Student: The target is a B3 domain-containing protein from Ericales, with this sequence: MDDLNYAPQEPEMWPVSKVLTSSDTSISNAKLHFPKHPFQDRVVEQMGADQKRTLNTDSFRLVVQVVDNDTNEHREMILTNVGCGYNLSSMWGEVIRKKNLKAKQVIRVRWADDCLHFTVPPQSD

The starting binder is this nanobody: QVQLQESGGGLVQAGGSLRLSCAASGNTRRIRGWGWYRQAPGKEREFVAAILRSGSTEYADSVKGRFTISRDNAKNTVYLQMNSLKPEDTAVYYCASLNLGYWGQGTQVTVSS

Co-folded model of the target and the binder:
Amino acid sequence: MDDLNYAPQEPEMWPVSKVLTSSDTSISNAKLHFPKHPFQDRVVEQMGADQKRTLNTDSFRLVVQVVDNDTNEHREMILTNVGCGYNLSSMWGEVIRKKNLKAKQVIRVRWADDCLHFTVPPQSD
Amino acid sequence: QVQLQESGGGLVQAGGSLRLSCAASGNTRRIRGWGWYRQAPGKEREFVAAILRSGSTEYADSVKGRFTISRDNAKNTVYLQMNSLKPEDTAVYYCASLNLGYWGQGTQVTVSS
């Protein structure tokens, strides 16, 4: 989508985009998965040293403040380093339900102000 | 500063139960999540359970259905109720803050066959 002329946001503002899968929007699974790249390079590397150590060395699980930029809702979730990437869990199921998220929607994320921000832009159709 | 202190470890026969406690002191209002981890001899430390300030919980698959994490806000204490214990649960159990990077000293749990 970022390669299309109609994209509403430039990659540098939202450095990570993902097309949501059926697994990402499953209430029973209640986890959002980010493949290692570019999430590690563009989100995790922007974190503080203690946070990076927590994710990569100590516990591999980090409580993060997650901000829905569409609604301004704040939630605490767990970001887990699973080797092949990262999982966001705990309160993700609530987000799926409240925003009625479905597969093939695009989520965009960035790290700013010690928070993981996300937006799910309106469908282009 | 936050300090975490585990207690409640000991020797128990397979099939038995133990309850671990993690008392937090210091600037505890900054803790947003608590975790239990364990490390058996010769193995890497592994995740056991987590509880967030919201009350949301997560468990490792190996303990799901047998272990329960809970929190008493008035006592600044997190608990791990361990039921149906197995010899493979033998480990040092550590309490950790999941946003501040503080760890307790650990408490030994030994499950005998």
């Amino acid at each position: 989508m970022d390669d299309l002329n109609y994209a509403p946001q430039e990659p540098e503002m939202w450095p990570v985009s993902k097309v949501l899968t059926s697994s990402d929007t499953s209430i029973s699974n209640a986890k959002l998965h980010f493949p290692k790249h570019p999430f590690q390079d563009r989100v995790v590397e922007q974190m503080g040293a203690d946070q990076k150590r927590t994710l990569n060395t100590d516990s591999f699980r980090l409580v993060v403040q997650v901000v829905d930029n569409d609604t301004n809702e704040h939630r605490e979730m767990i970001l887990t380093n699973v080797g092949c990437g990262y999982n966001l869990s705990s309160m993700w199921g609530e987000v799926i339900r409240k925003k009625n998220l479905k597969a093939k929607q695009v989520i965009r994320v960035r790290w700013a102000d010690d928070c993981l921000h996300f937006t799910v832009p309106p469908q282009s159709d | 500063q936050v300090q975490l202190q585990e207690s409640g470890g000991g020797l128990v026969q397979a099939g038995g139960s133990l309850r671990l406690s993690c008392a937090a002191s210091g600037n505890t209002r900054r803790i947003r999540g608590w975790g239990w981890y364990r490390q058996a001899p010769g193995k890497e430390r592994e995740f056991v359970a987590a509880i967030l300030r919201s009350g949301s919980t997560e468990y490792a698959d190996s303990v799901k259905g047998r272990f329960t994490i809970s929190r008493d806000n008035a006592k600044n204490t997190v608990y791990l109720q361990m039921n149906s214990l197995k010899p493979e649960d033998t480990a040092v159990y550590y309490c950790a803050s999941l946003n501040l990077g503080y760890w307790g000293q650990g408490t030994q749990v030994t499950v005998s066959s």

All structures and binding effects here are computed and would need confirming by experiment.

What would you expect from E58Y in the binder?

Tutor: Expect much weaker binding. In the parent, the best design so far, E58 in CDR2 forms a salt bridge with target R61, rests against I78, and hydrogen-bonds to S89 and the S90 backbone. Tyrosine is bulky and uncharged, which may spoil that polar fit, but the mutant cannot be placed reliably on the target.

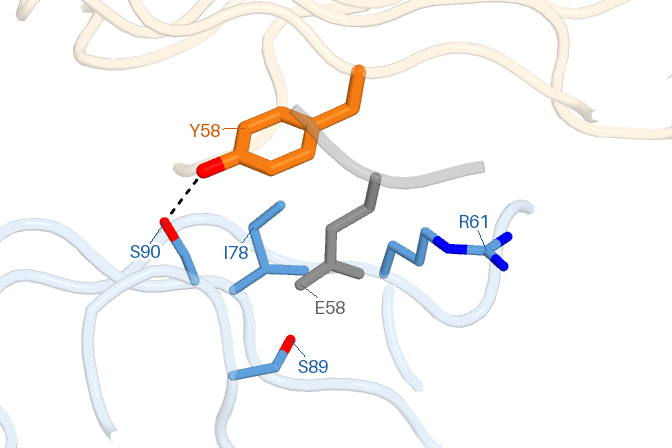
E58Y near target R61, I78, S89 and S90, with the old side chain gray, the new one orange and target residues blue. Dashes in these pictures mark polar contacts in a single prediction; the discussion ignores those that don't recur across predictions.

Student: Tell me if E58N compromises binding.

Tutor: Yes, predicted binding is badly compromised. Asparagine only grazes target I78 and S89, probably because it is too short and lacks the charge to replace glutamate. Binder R53 also loses its salt bridge to target E76.

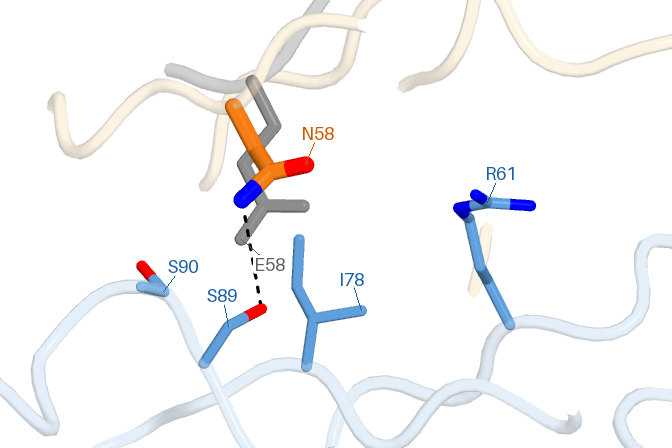
E58N beside target R61, I78, S89 and S90.

Student: What does N99A do to affinity?

Tutor: It lowers predicted affinity sharply. N99 in CDR3 only brushes target L62 and V63, and alanine just reaches target T54. Binder W103 gains a hydrogen bond to target D58, while binder R53 loses its bridge to target E76. Asparagine may help shape the loop, since its own contacts hardly explain the drop.

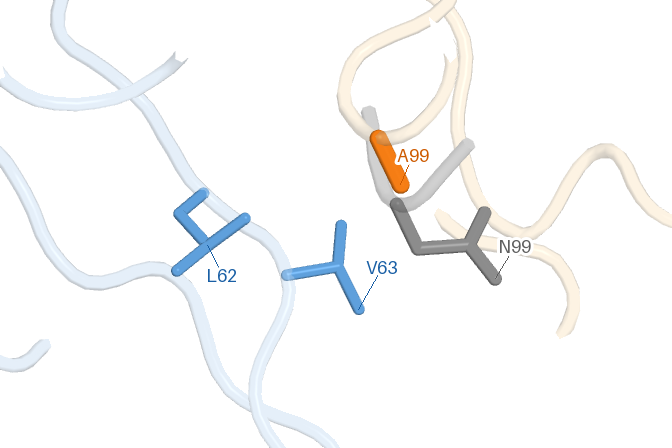
N99A with target L62 and V63.

Student: Does N99F reduce the binder's affinity?

Tutor: Yes, computed affinity falls steeply. A large aromatic ring replaces a small polar group beside target L62 and V63. Crowding is possible, but there is no dependable structure to check.

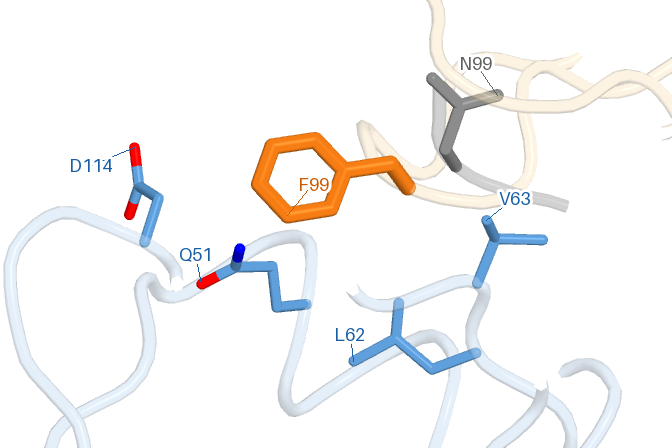
N99F among target Q51, L62, V63 and D114.

Student: Does the binder do better with N99P?

Tutor: No, it is predicted to bind far worse, and its placement is uncertain. Proline restricts the backbone and removes its amide hydrogen. With alanine, phenylalanine and proline all failing, I infer that CDR3 depends on asparagine's polarity or backbone preferences.

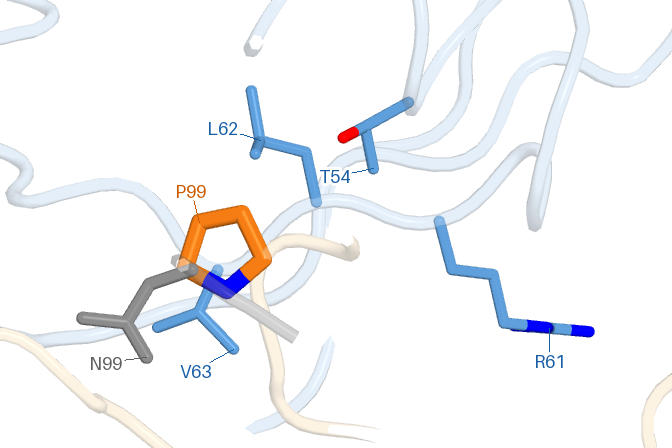
N99P laid onto the parent's pose, near target T54, R61, L62 and V63.

Student: What would you expect from L52V?

Tutor: Expect stronger binding, probably. L52 in CDR2 lies against target V63, M77 and I78, whereas valine keeps only I78. Having fewer contacts doesn't explain the gain, but a side chain that branches next to the backbone may sit more comfortably against this target strand. This mutant becomes the parent.

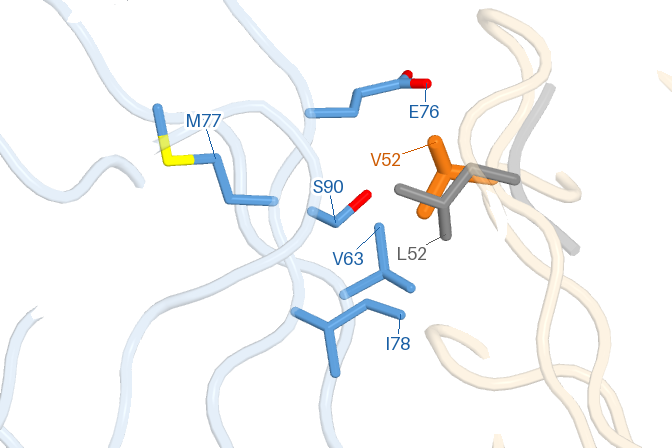
L52V facing target V63, E76, M77, I78 and S90.

Student: Tell me if E58T compromises binding in this new parent.

Tutor: Yes, severely, according to the predictions. Here E58 lacks the bridge to target R61 but still touches I78 and hydrogen-bonds to S89 and the S90 backbone. Threonine scarcely reaches I78 and S89, suggesting that length matters. Binder R45 also loses a hydrogen bond to the target D58 backbone, and binder R53 its bridge to target E76.

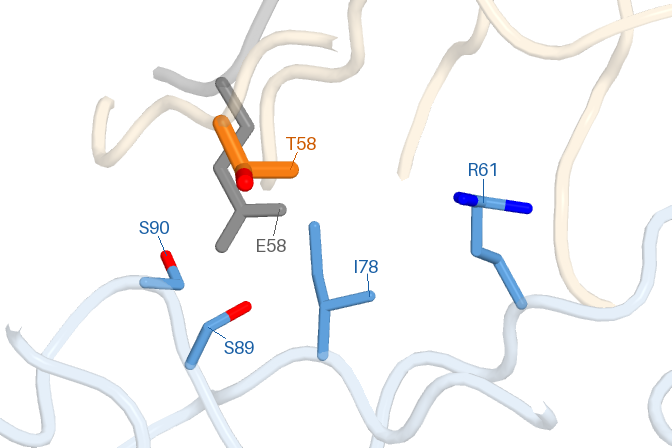
E58T beside target R61, I78, S89 and S90.

Student: Tell me what L98W does to affinity.

Tutor: It lowers modelled affinity greatly. L98 in CDR3 nestles against target V63, and their backbones share a hydrogen bond. Tryptophan may be too large for that close approach, though the mutant has no trustworthy pose.

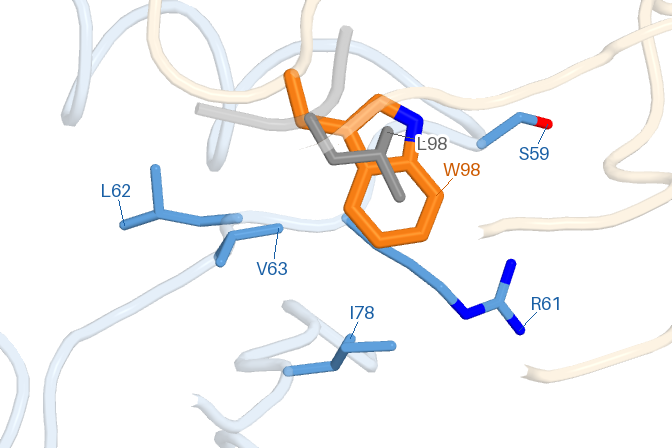
L98W with target S59, R61, L62, V63 and I78.

Student: Does L98F reduce affinity?

Tutor: Yes, predicted affinity decreases, though less than with tryptophan. Phenylalanine spreads across target S59, R61 and V63 but gives up the backbone bond. Binder N99 now bonds to the target V63 backbone, while binder E58 loses its hold on target I78 and the S90 backbone. Accommodating the ring seems to shift the interface.

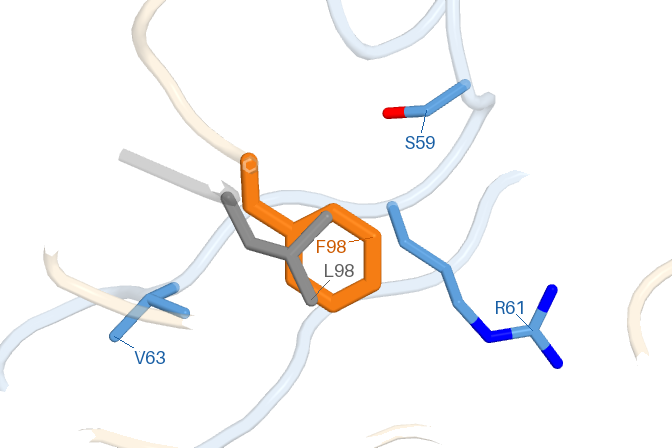
L98F against target S59, R61 and V63.

Student: Does the binder bind better with G33L?

Tutor: No, the prediction is much worse. G33 in CDR1 lies just within reach of target V63. Glycine has no side chain, so there may be no room for leucine, or the loop may need its flexibility. The mutant's structure is too uncertain to tell.

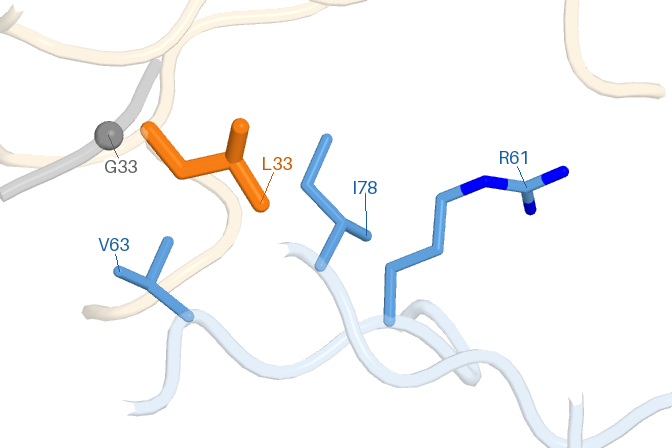
G33L near target R61, V63 and I78.

Student: What would you expect if R32N were applied?

Tutor: Expect weaker binding, likely. R32 in CDR1 lies along target Q65 and E76, whereas the shorter, neutral asparagine meets V63. Binder S54 gains a backbone hydrogen bond to target E76, but binder S56 and E58 lose bonds to target S90. A long, positive side chain probably suits the acidic E76 better.

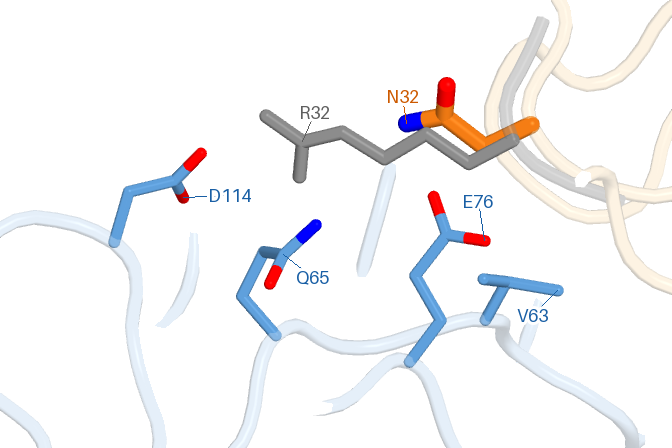
R32N among target V63, Q65, E76 and D114.

Student: Tell me if E58H compromises binding.

Tutor: Yes, computed binding suffers greatly, and no convincing pose emerges. Histidine can form hydrogen bonds, but its ring presumably cannot reproduce glutamate's flexible reach to target S89 and S90.

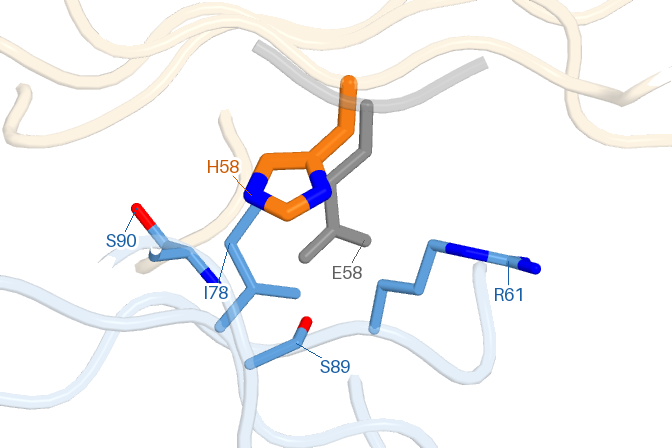
E58H beside target R61, I78, S89 and S90.

Student: What does V52I do to affinity?

Tutor: It raises predicted affinity. Like valine, isoleucine rests on target I78, and the differences appear nearby. Binder R32 gains contact with target V63, binder E58 adds a hydrogen bond to the target S90 side chain, and binder S56 trades a bond to S90 for packing. Isoleucine keeps valine's branching and adds a carbon, which may seat CDR2 better. This mutant becomes the parent.

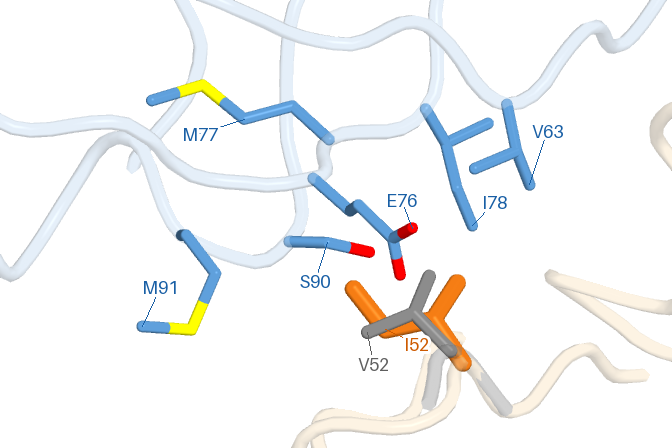
V52I facing target V63, E76, M77, I78, S90 and M91.

Student: Does R32E reduce affinity?

Tutor: Yes, modelled affinity drops sharply. In this parent, R32 forms a salt bridge with target E76. Glutamate still touches target V63 but puts a negative charge near E76, and binder S56 and E58 lose contacts with target S90. Repulsion would explain why this appears costlier than neutral asparagine.

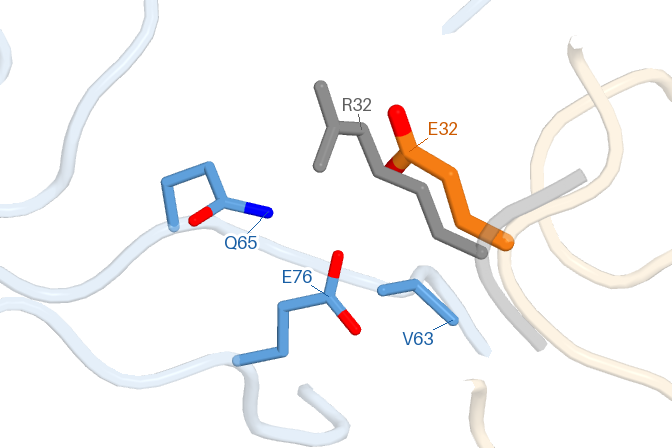
R32E with target V63, Q65 and E76.

Student: Is binding better with S56L?

Tutor: No, it is predicted to be worse. S56 in CDR2 touches target S90 and hydrogen-bonds to its backbone. Leucine covers target S90 and M91 but has no hydroxyl for that bond, and binder E58 loses its bond to the S90 side chain. The added hydrophobic contact apparently doesn't repay those losses.

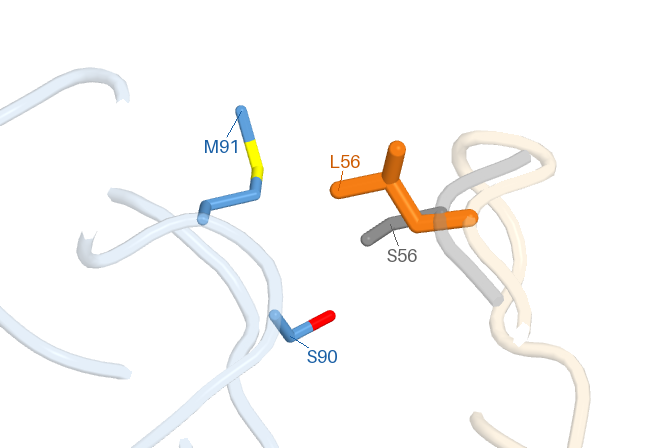
S56L next to target S90 and M91.

Student: What would you expect from L98I?

Tutor: Expect much weaker binding. Isoleucine still touches target V63, but leucine's backbone bond is gone, and binder N99 bonds there instead. Binder R32 also loses packing against target E76, and binder E58 a bond to target S90. Branching next to the backbone may disturb the pairing here, as a ring's bulk seems to.

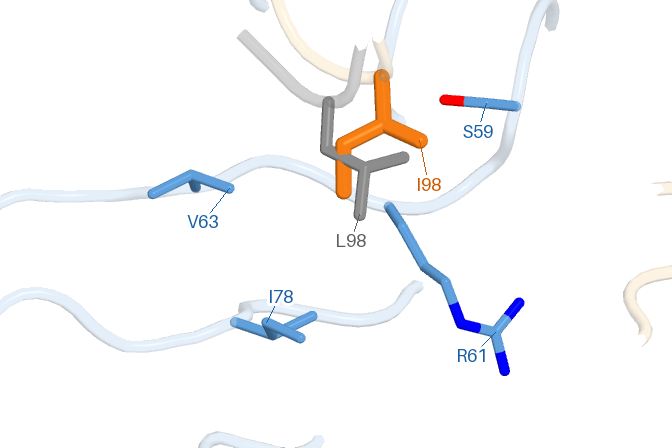
L98I with target S59, R61, V63 and I78.

Student: Which design is best overall?

Tutor: The starting binder with L52I, reached through L52V and then V52I. It is predicted to bind far better than the start, with a confidently modelled interface. Its sequence is: QVQLQESGGGLVQAGGSLRLSCAASGNTRRIRGWGWYRQAPGKEREFVAAIIRSGSTEYADSVKGRFTISRDNAKNTVYLQMNSLKPEDTAVYYCASLNLGYWGQGTQVTVSS

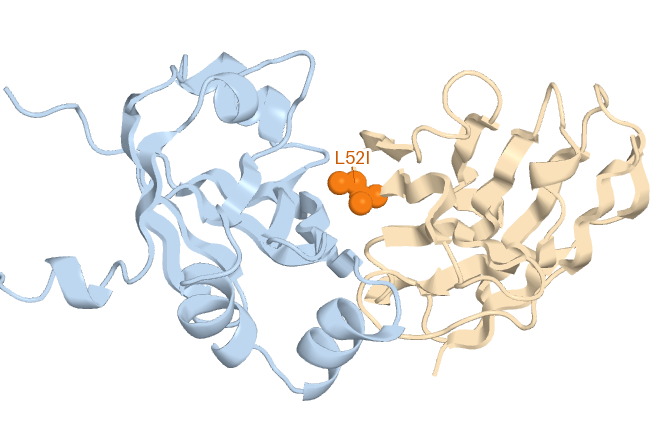
The final complex, with the target pale blue, the binder pale orange and the L52I side chain as orange spheres.

Student: What does this target want from a binder?

Tutor: The predictions favor a hydrophobic side chain branched next to the backbone at binder position 52, preferably isoleucine, against target I78. They favor glutamate at 58 and serine at 56 for hydrogen bonds around target S89 and S90, arginine at 32 beside target E76, and leucine at 98 for backbone pairing with target V63. Binder G33 and N99 are worth keeping despite their slight contacts.

Binder R53 also bridges to target E76, while framework Y37, F47 and W103 cover target D58, S59 and R61, though no mutant tests those positions.

The predictions argue against shorter or aromatic side chains at 58, negative charge at 32, rings or isoleucine at 98, and trading the hydroxyl at 56 for hydrophobic bulk.